Substitutions in an antibody Fv against ribosomal protein bL21

The target is bL21, a protein of the large subunit of the bacterial ribosome. The site is a set of strands and neighboring loops, where exposed leucines lie among glutamates, lysines and arginine.

Target sequence: MEKKAVIKTGGKQYLVEPGALLTIEKLDGSETMEEGGSISFDEVLMVLDGDEPKVGTPTVEGASVSATFLGNGRNKKVETLKYKSKSNYQKRYGHKQPHSKVRIEAIK

Starting Fv: VH: QITLKESGPTLVKPTQTLTLTCTFSGFSLALSKGASSWIRQPPGKALEWLALILANGKTLNNPSLKSRLTVTKDTSKNQVVLTMTNMDPVDTATYYCAREGSRQHLQYWGQGTLVTVSS VL: DIQMTQSPSSLSTSVGDRVTITCRASQGIDDFLAWYQQKPGKAPKLLIYEADSLQSGVASRFSGSGSGTDFTFTISSLQPEDVATYFCQQQTDTPWTFGQGTKLEIK

Co-folded model of the target and the binder:
């Protein structure tokens, strides 16, 4: 069984494993990050490694998940629609946020 | 101009272990962040992903073959190696090594090597 | 595992025609989808990455669209050199999986 973790970032939770590609809530400060740069998620809520899960209270102490920043993503449809009627579009689609793409490298 | 070349035996007997080596030219495995993968294609059939090795050395194997596959990396030789145990005639395929480009999709492929498993 | 289902499995059409191939994922894969071209005896060649982005050096007649589970690959005007098998591939979770392929021929 491959090691897995639950991370919390941008107010959302994600189940991750090494090698996974994820679209997550946009990382704070990511506008100045280089693609290929290293990032670390320190809010780890759970680590699943074999038969004994480690469950955080609320986080698992000492755990972190490293990842590679792949860039801030775009949704071509959403970006086009948002550009044409930005304020109305945001209301129609609720809380719509830009996103970041990452590759999970390791669970520590 | 990144190139990949698969090398190893082209004929293997049932139950034997296959070892294939992918040699990279035009960049350094030690310094790059992308993953490298092994993929196979039986004659006339779909591609099947076998395994990958991440820059940090972590490997992920296709669960259907997990106990049979070992992938290692030798950065001093700029090589990735696949070992596959207990070969069977159904494992006859062209074996490719491939590597991610900047956008994490498999941009670079070797030419492939046909491995036939037969008595 | 995420299954990738292509349609059609084969297609025969004329030079200059528009070609459309679809790929459906068994669960959401966002835009983590690539399209490859493979000619007989050759390795796959990456054409489209991230569902709709054209790989450098690839002709502009090739395009892709979609997100989530439903994806489309298009050749706007078929050329003789486009005879090949085309595959989609997801890369969101391991095992990475490929569609069964679409064999494209000219009438």
């Amino acid at each position: 069984m491959e090691k897995k973790a639950v991370i919390k970032t941008g107010g959302k939770q994600y189940l991750v494993e090494p090698g996974a590609l994820l679209t997550i809530e946009k990382l704070d400060g990511s506008e100045t990050m280089e693609e290929g740069g290293s990032i670390s998620f320190d809010e780890v809520l759970m680590v699943l490694d074999g038969d004994e899960p480690k469950v955080g209270t609320p986080t698992v102490e000492g755990a972190s998940v490293s990842a590679t920043f792949l860039g801030n993503g775009r949704n071509k449809k959403v970006e086009t629609l948002k550009y044409k009627s930005k304020s109305n579009y945001q209301k129609r689609y609720g809380h719509k946020q830009p996103h970041s793409k990452v590759r999970i490298e390791a669970i520590k | 101009q990144i190139t990949l070349k698969e090398s190893g035996p082209t004929l293997v007997k049932p139950t034997q272990t296959l070892t294939l080596t992918c040699t990279f030219s035009g960049f350094s495995l030690a310094l790059s962040k992308g993953a490298s993968s092994w993929i196979r294609q039986p004659p006339g059939k779909a591609l099947e992903w076998l395994a990958l090795i991440l820059a940090n050395g972590k490997t992920l194997n296709n669960p259907s073959l997990k106990s049979r596959l070992t992938v290692t990396k030798d950065t001093s030789k700029n090589q990735v190696v696949l070992t596959m145990t207990n070969m069977d005639p159904v494992d006859t395929a062209t074996y490719y090594c491939a590597r991610e480009g900047s956008r994490q999709h498999l941009q670079y492929w070797g030419q492939g090597t046909l491995v036939t498993v037969s008595s | 595992d995420i299954q990738m289902t292509q349609s059609p499995s084969s297609l025969s059409t004329s030079v200059g025609d528009r070609v459309t191939i679809t790929c459906r994922a068994s669960q959401g894969i966002d835009d983590f989808l690539a399209w490859y071209q493979q000619k007989p005896g050759k390795a796959p060649k990456l054409l489209i990455y991230e569902a709709d982005s054209l790989q450098s050096g690839v002709a502009s007649r090739f395009s892709g669209s979609g997100s989530g589970t439903d994806f489309t690959f298009t050749i706007s005007s078929l050329q003789p050199e486009d005879v090949a098998t085309y595959f989609c591939q997801q890369q969101t979770d391991t095992p990475w999986t490929f569609g069964q392929g679409t064999k494209l021929e000219i009438k």

All structures here are computed, and every effect on binding is judged from a predicted interface rather than measured. Binder residues carry H: for the heavy chain or L: for the light chain, and target residues have no prefix. Numbering runs sequentially along each chain and follows no antibody scheme. Each step is compared with the parent, the best design up to that point.

Step 1. Q: H:Leu60 in CDR-H2 rests against the target's Glu2. What does H:p.Leu60Asp do? A: The variant is a far poorer predicted binder and is set aside. It has no reliable placement on the target, so its contacts are unknown. Losing leucine's nonpolar packing is a likely cause, perhaps compounded by putting a negative charge beside a glutamate.

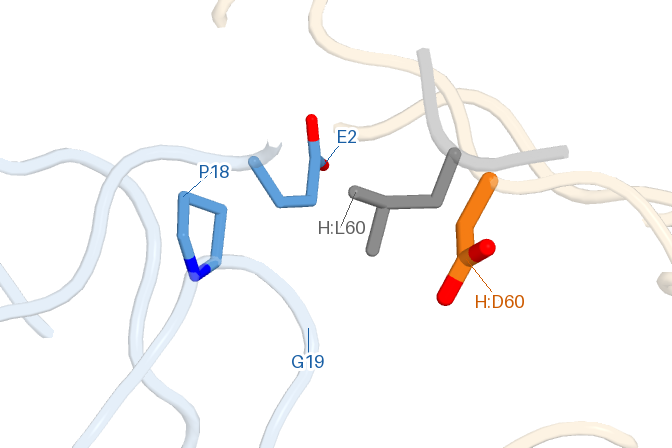
H:p.Leu60Asp is shown with the old side chain in gray, the new one in orange, and target Glu2, Pro18 and Gly19 in blue. In every panel, a dashed line is a polar contact in that particular model; a bond that most other predictions lack is treated as absent in the text.

Step 2. Q: In CDR-H3, H:Glu100 forms a salt bridge with target Arg103, and H:Arg103 forms one with Glu35. In CDR-L3, L:Gln91 lies against Leu21. How do H:p.Glu100Gln, H:p.Arg103Phe and L:p.Gln91Ile fare together? A: The modelled interaction gets much weaker, and the parent stays. No dependable pose emerges. Removing the charges behind the salt bridges is a plausible reason, but the effects of the substitutions cannot be separated.

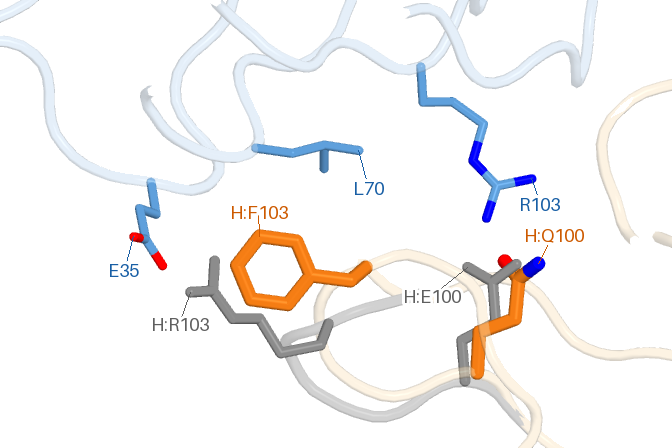
H:p.Arg103Phe and H:p.Glu100Gln are overlaid on the parent's pose beside target Glu35, Leu70 and Arg103.

Step 3. Q: What if H:p.Leu60His puts histidine in place of the leucine touching Glu2? A: This is strongly disfavored by the calculation and is dropped. The binding pose is again uncertain. Since histidine fares badly as well as aspartate, charge repulsion cannot be the whole explanation, and leucine's shape and nonpolar surface probably matter.

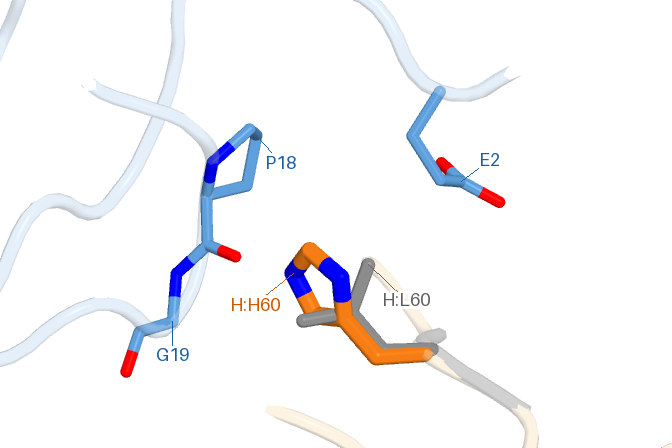
H:p.Leu60His is overlaid on the parent's pose near target Glu2, Pro18 and Gly19.

Step 4. Q: H:Leu54 in CDR-H2 sits against Gly19 and Glu105. What follows from H:p.Leu54Ile? A: The modelled interface deteriorates sharply, so leucine stays. The variant cannot be positioned with confidence. Isoleucine is equally large but branches closer to the backbone, which suggests that this spot depends on exact shape.

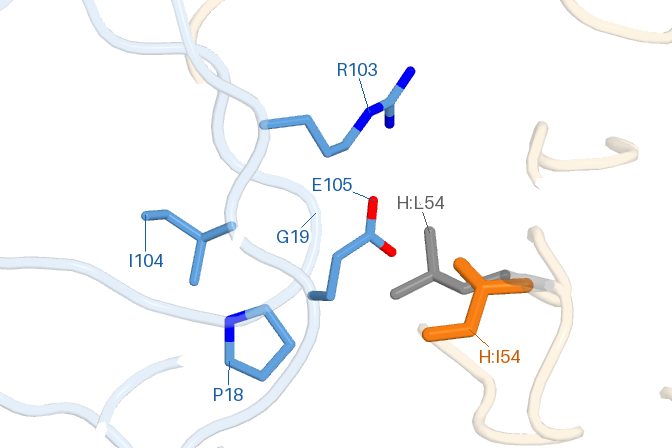
H:p.Leu54Ile is laid onto the parent's pose with target Gly19, Arg103 and Glu105.

Step 5. Q: L:Gln91 contacts Leu21. How does L:p.Gln91Arg compare with the parent? A: It is expected to be a weaker binder and is not kept. Its pose is too uncertain to supply contacts. A long, positively charged side chain may be hard to accommodate against a nonpolar leucine.

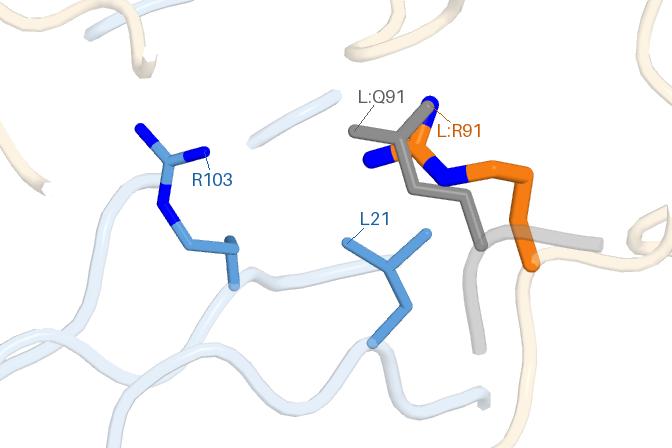
L:p.Gln91Arg appears beside target Leu21 and Arg103.

Step 6. Q: H:Gln104 in CDR-H3 lies across Leu21 and Leu70. What does H:p.Gln104Tyr do? A: The result is a far better predicted binder, which becomes the parent. Tyrosine touches the same leucines. Its broad aromatic ring probably covers their nonpolar surface more effectively than a flexible side chain ending in a polar amide.

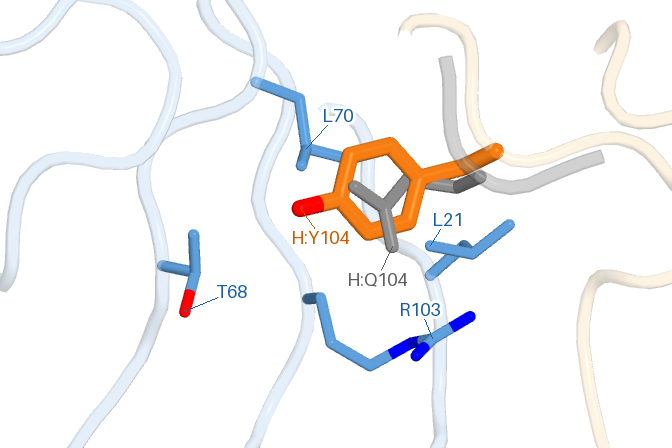
H:p.Gln104Tyr is shown with target Leu21, Thr68, Leu70 and Arg103.

Step 7. Q: L:Asp93 in CDR-L3 sits close to Glu17, which is also negative. What comes of L:p.Asp93Leu? A: The modelled interaction gets stronger, and the substitution is carried forward. Leucine settles against Glu17. It likely relieves the repulsion while offering a surface that suits the carbon portion of the glutamate side chain.

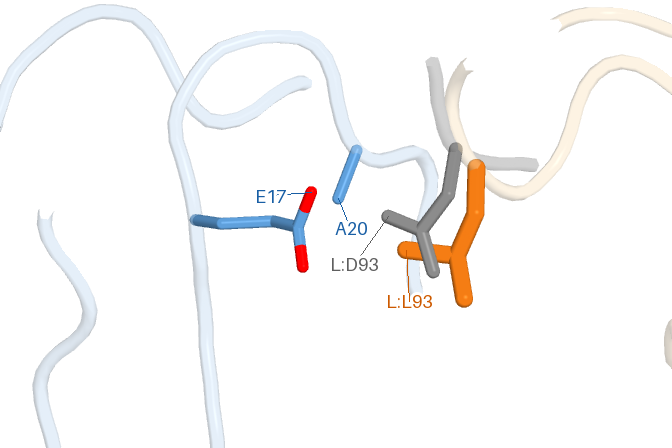
L:p.Asp93Leu is drawn next to target Glu17 and Ala20.

Step 8. Q: H:Thr59 in CDR-H2 grazes Glu2, and H:Tyr104 now rests on target Leu70 and Arg103. L:Thr92 in CDR-L3 hydrogen-bonds to the Leu21 backbone through its own backbone and side chain. What happens with H:p.Thr59Gly, H:p.Tyr104Phe and L:p.Thr92Gln? A: The modelled interface improves, and all three pass into the parent. H:Phe104 contacts target Leu21, Thr68, Leu70 and Arg103, H:Gly59 has no consistent partner, and L:Gln92 retains the bond between backbones. Elsewhere, H:Leu54 reaches target Arg103, while Glu35 trades its salt bridge with H:Arg103 for hydrogen bonds to that residue's backbone and to H:Ser102. The ring may seat better without its hydroxyl, though no single substitution can take the credit.

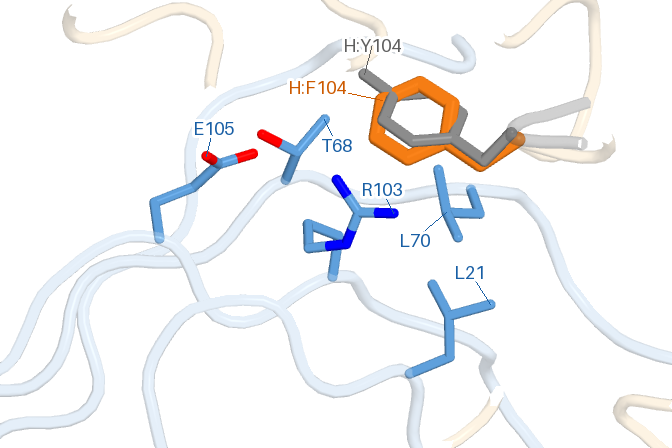
H:p.Tyr104Phe is shown among target Leu21, Thr68, Leu70 and Arg103.

Step 9. Q: L:Gln91 still touches Leu21. What is the effect of L:p.Gln91Tyr? A: Predicted binding is about the same, so the parent is retained. Tyrosine also contacts Leu21, and L:Gln92 gains a hydrogen bond to that residue's backbone, but H:Ser102 and H:Arg103 lose theirs to Glu35. These changes may offset each other. Tolerance of a large neutral ring suggests that arginine's difficulty here has more to do with charge than bulk.

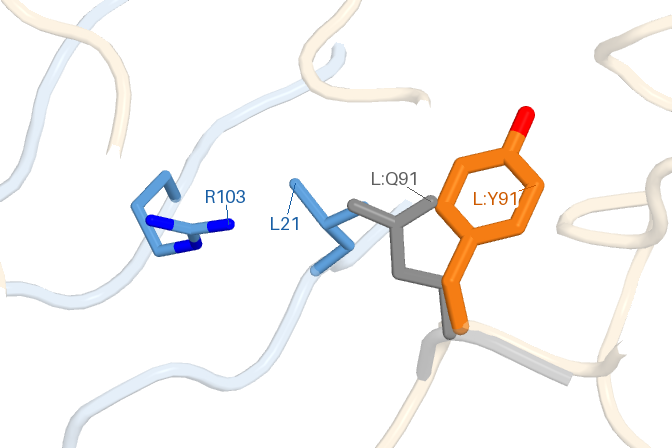
L:p.Gln91Tyr appears with target Leu21 and Arg103.

Step 10. Q: L:Asp52 in CDR-L2 leans on Lys76 and forms a salt bridge with it. How does L:p.Asp52Tyr fare? A: The calculation has no clear preference, and aspartate stays. Tyrosine lies against Arg74 instead, and H:Arg103 is now near that same positive residue. Either the salt bridge contributes little or the new packing makes up for it.

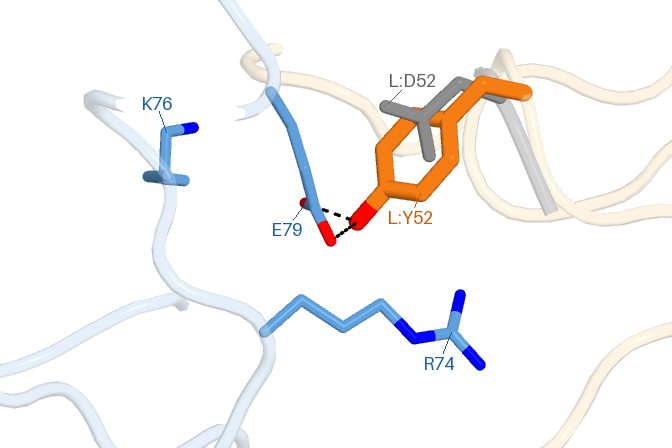
L:p.Asp52Tyr is drawn with target Arg74, Lys76 and Glu79.

Step 11. Q: H:Ala35 in CDR-H1 brushes target Arg103, the salt-bridge partner of H:Glu100. H:Arg103 hydrogen-bonds to Glu35 and the Leu70 backbone, close to the like charge of Lys101. What do H:p.Ala35Phe, H:p.Glu100Trp and H:p.Arg103Tyr do? A: The variant is expected to be a much weaker binder and is discarded. H:Phe35 meets target Arg103, but H:Trp100 only skims it, and H:Tyr103 scarcely reaches Glu35 and Leu70. The Fv shifts, separating H:Leu54 from Gly19 and breaking the bonds of H:Asn56 to Glu105 and H:Lys58 to Glu2. Together, the bulky rings probably remove polar anchors and displace CDR-H2.

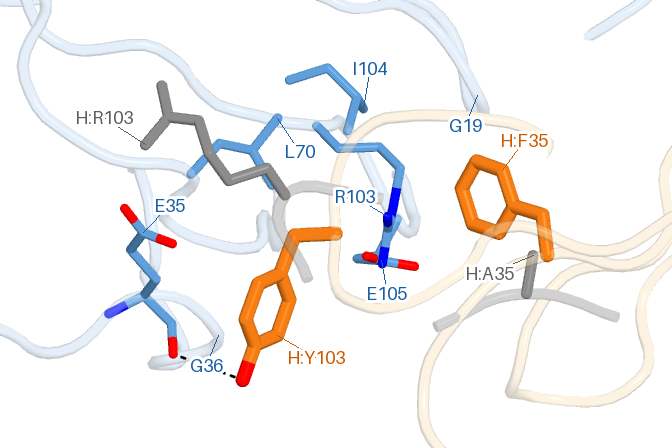
H:p.Arg103Tyr and H:p.Ala35Phe are shown near target Glu35, Leu70, Arg103 and Glu105.

Step 12. Q: H:Ser102 hydrogen-bonds to Glu35, H:Phe104 covers the patch around Leu21 and Leu70, and L:Leu93 touches Glu17 and Ala20. What results from H:p.Ser102Gly, H:p.Phe104Tyr and L:p.Leu93Ile? A: The modelled interaction gets weaker, leaving the parent in place. Glycine makes no lasting contact, tyrosine keeps the leucines but loses target Thr68 and Arg103, and isoleucine touches only Glu17. The backbone bond from H:Arg103 to Glu35 also disappears. These losses may add up, although their individual shares are unknown.

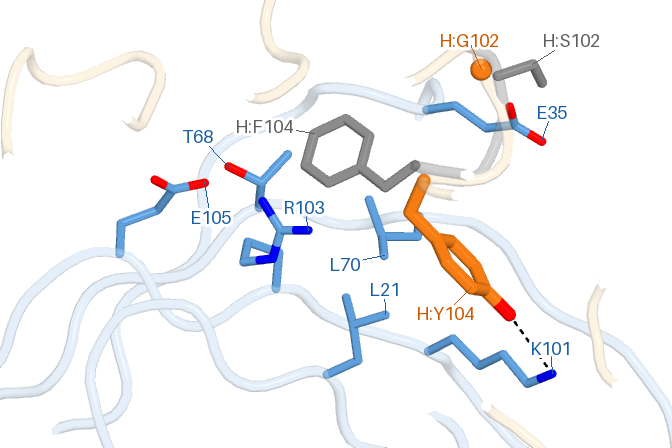
H:p.Phe104Tyr and H:p.Ser102Gly appear with target Leu21, Glu35, Thr68, Leu70 and Arg103.

Step 13. Q: H:Asn56 in CDR-H2 hydrogen-bonds to the Glu105 backbone, H:Phe104 sits on the leucine patch, and L:Asp30 in CDR-L1 hydrogen-bonds to Thr23. What about H:p.Asn56Tyr, H:p.Phe104Gln and L:p.Asp30Gln? A: This combination is a poorer predicted binder and is not adopted. H:Tyr56 bonds to Ser38 and, through its backbone, to Glu105, while L:Gln30 bonds to the Thr23 backbone. H:Gln104 touches only the leucines. H:Leu60 and L:Gln92 gain contacts, but CDR-H3 loses its hydrogen bonds to Glu35 and Leu70. Step 6 makes the missing ring a likely contributor, though it is not isolated here.

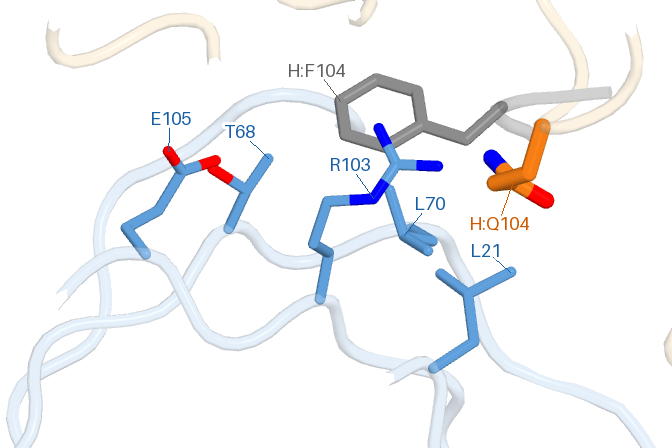
H:p.Phe104Gln is drawn beside target Leu21, Thr68, Leu70 and Arg103.

Step 14. Q: H:Glu100 pairs with target Arg103, H:Arg103 bonds to Glu35 and Leu70, and L:Leu93 rests on Glu17 and Ala20. How do H:p.Glu100Asp, H:p.Arg103Leu and L:p.Leu93Pro fare? A: They are heavily disfavored by the calculation, and the parent stands. Aspartate preserves the salt bridge, but H:Leu103 makes only glancing contact and proline has no regular partner. The binder moves, and H:Phe104 leaves target Thr68 and Arg103 for Lys101. The salt bridge apparently cannot hold the pose when these other contacts are lost.

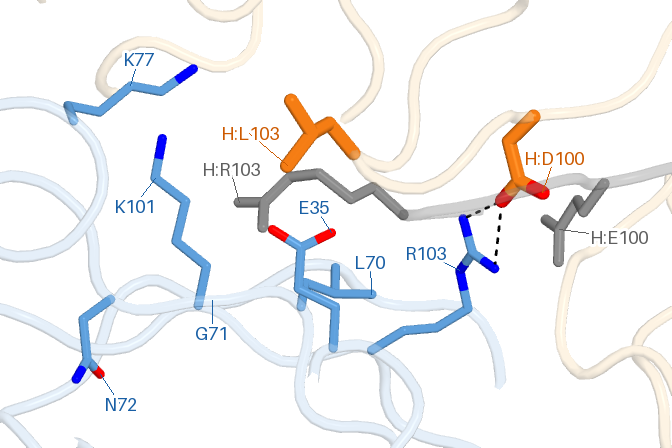
H:p.Arg103Leu and H:p.Glu100Asp are shown with target Glu35, Leu70, Lys101 and Arg103.

Step 15. Q: H:Ala55 in CDR-H2 lightly touches Glu105, H:Arg103 bonds to Glu35 and Leu70, and L:Thr94 in CDR-L3 grazes Glu17. What follows from H:p.Ala55His, H:p.Arg103Asn and L:p.Thr94His? A: The modelled interface deteriorates greatly, so none is kept. Neither H:His55 nor H:Asn103 engages the target consistently. L:His94 meets Gly19, L:Asp31 reaches Lys76, and H:Leu54 exchanges target Arg103 for Pro18. Hydrogen bonds from H:Ser102 to Glu35 and from L:Gln92 to Leu21 vanish. Losing the arginine may be central, but the histidines could also contribute.

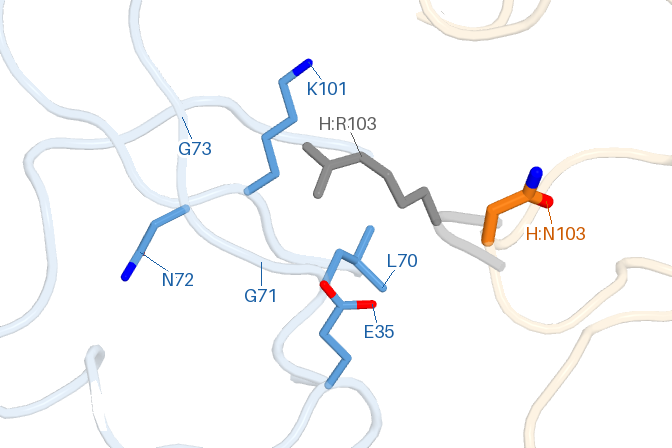
H:p.Arg103Asn appears near target Glu35, Leu70, Gly71 and Lys101.

The best design overall comes from step 8 and is a far better predicted binder than the starting Fv. Relative to the start, it carries H:p.Thr59Gly, H:p.Gln104Phe, L:p.Thr92Gln and L:p.Asp93Leu, and its interface is modelled with confidence.

Final Fv: VH: QITLKESGPTLVKPTQTLTLTCTFSGFSLALSKGASSWIRQPPGKALEWLALILANGKGLNNPSLKSRLTVTKDTSKNQVVLTMTNMDPVDTATYYCAREGSRFHLQYWGQGTLVTVSS VL: DIQMTQSPSSLSTSVGDRVTITCRASQGIDDFLAWYQQKPGKAPKLLIYEADSLQSGVASRFSGSGSGTDFTFTISSLQPEDVATYFCQQQQLTPWTFGQGTKLEIK

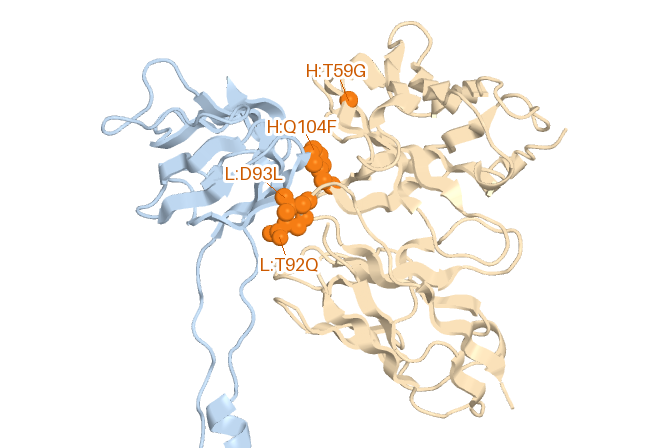
The whole final complex shows the target in pale blue, the binder in pale orange, and side chains that differ from the start as orange spheres.

Against this target, the predictions most clearly favor an aromatic ring at H:104 over Leu21 and Leu70. Phenylalanine may suit it better than tyrosine, although that comparison always involves other substitutions. They also favor nonpolar leucine over aspartate at L:93 beside Glu17, and leucines at H:54 and H:60, where every replacement tried is strongly disfavored.

Around this packing, the favored design matches the target's polar groups. H:Glu100 pairs with target Arg103, H:Lys58 with Glu2, and L:Asp31 and L:Glu50 with Lys101, while H:Ser102 and H:Arg103 hydrogen-bond to Glu35. Every variant lacking H:Arg103 is a much poorer predicted binder, though none changes it alone. L:Phe32 and the backbone of L:Gln92 add contact at Leu21.

There is some freedom at L:91 and L:52, which both accept tyrosine without predicted gain. The calculations argue against arginine at L:91, polar side chains at H:60, branching near the backbone at H:54, and crowding H:35, H:100 and H:103 with aromatic rings all at once.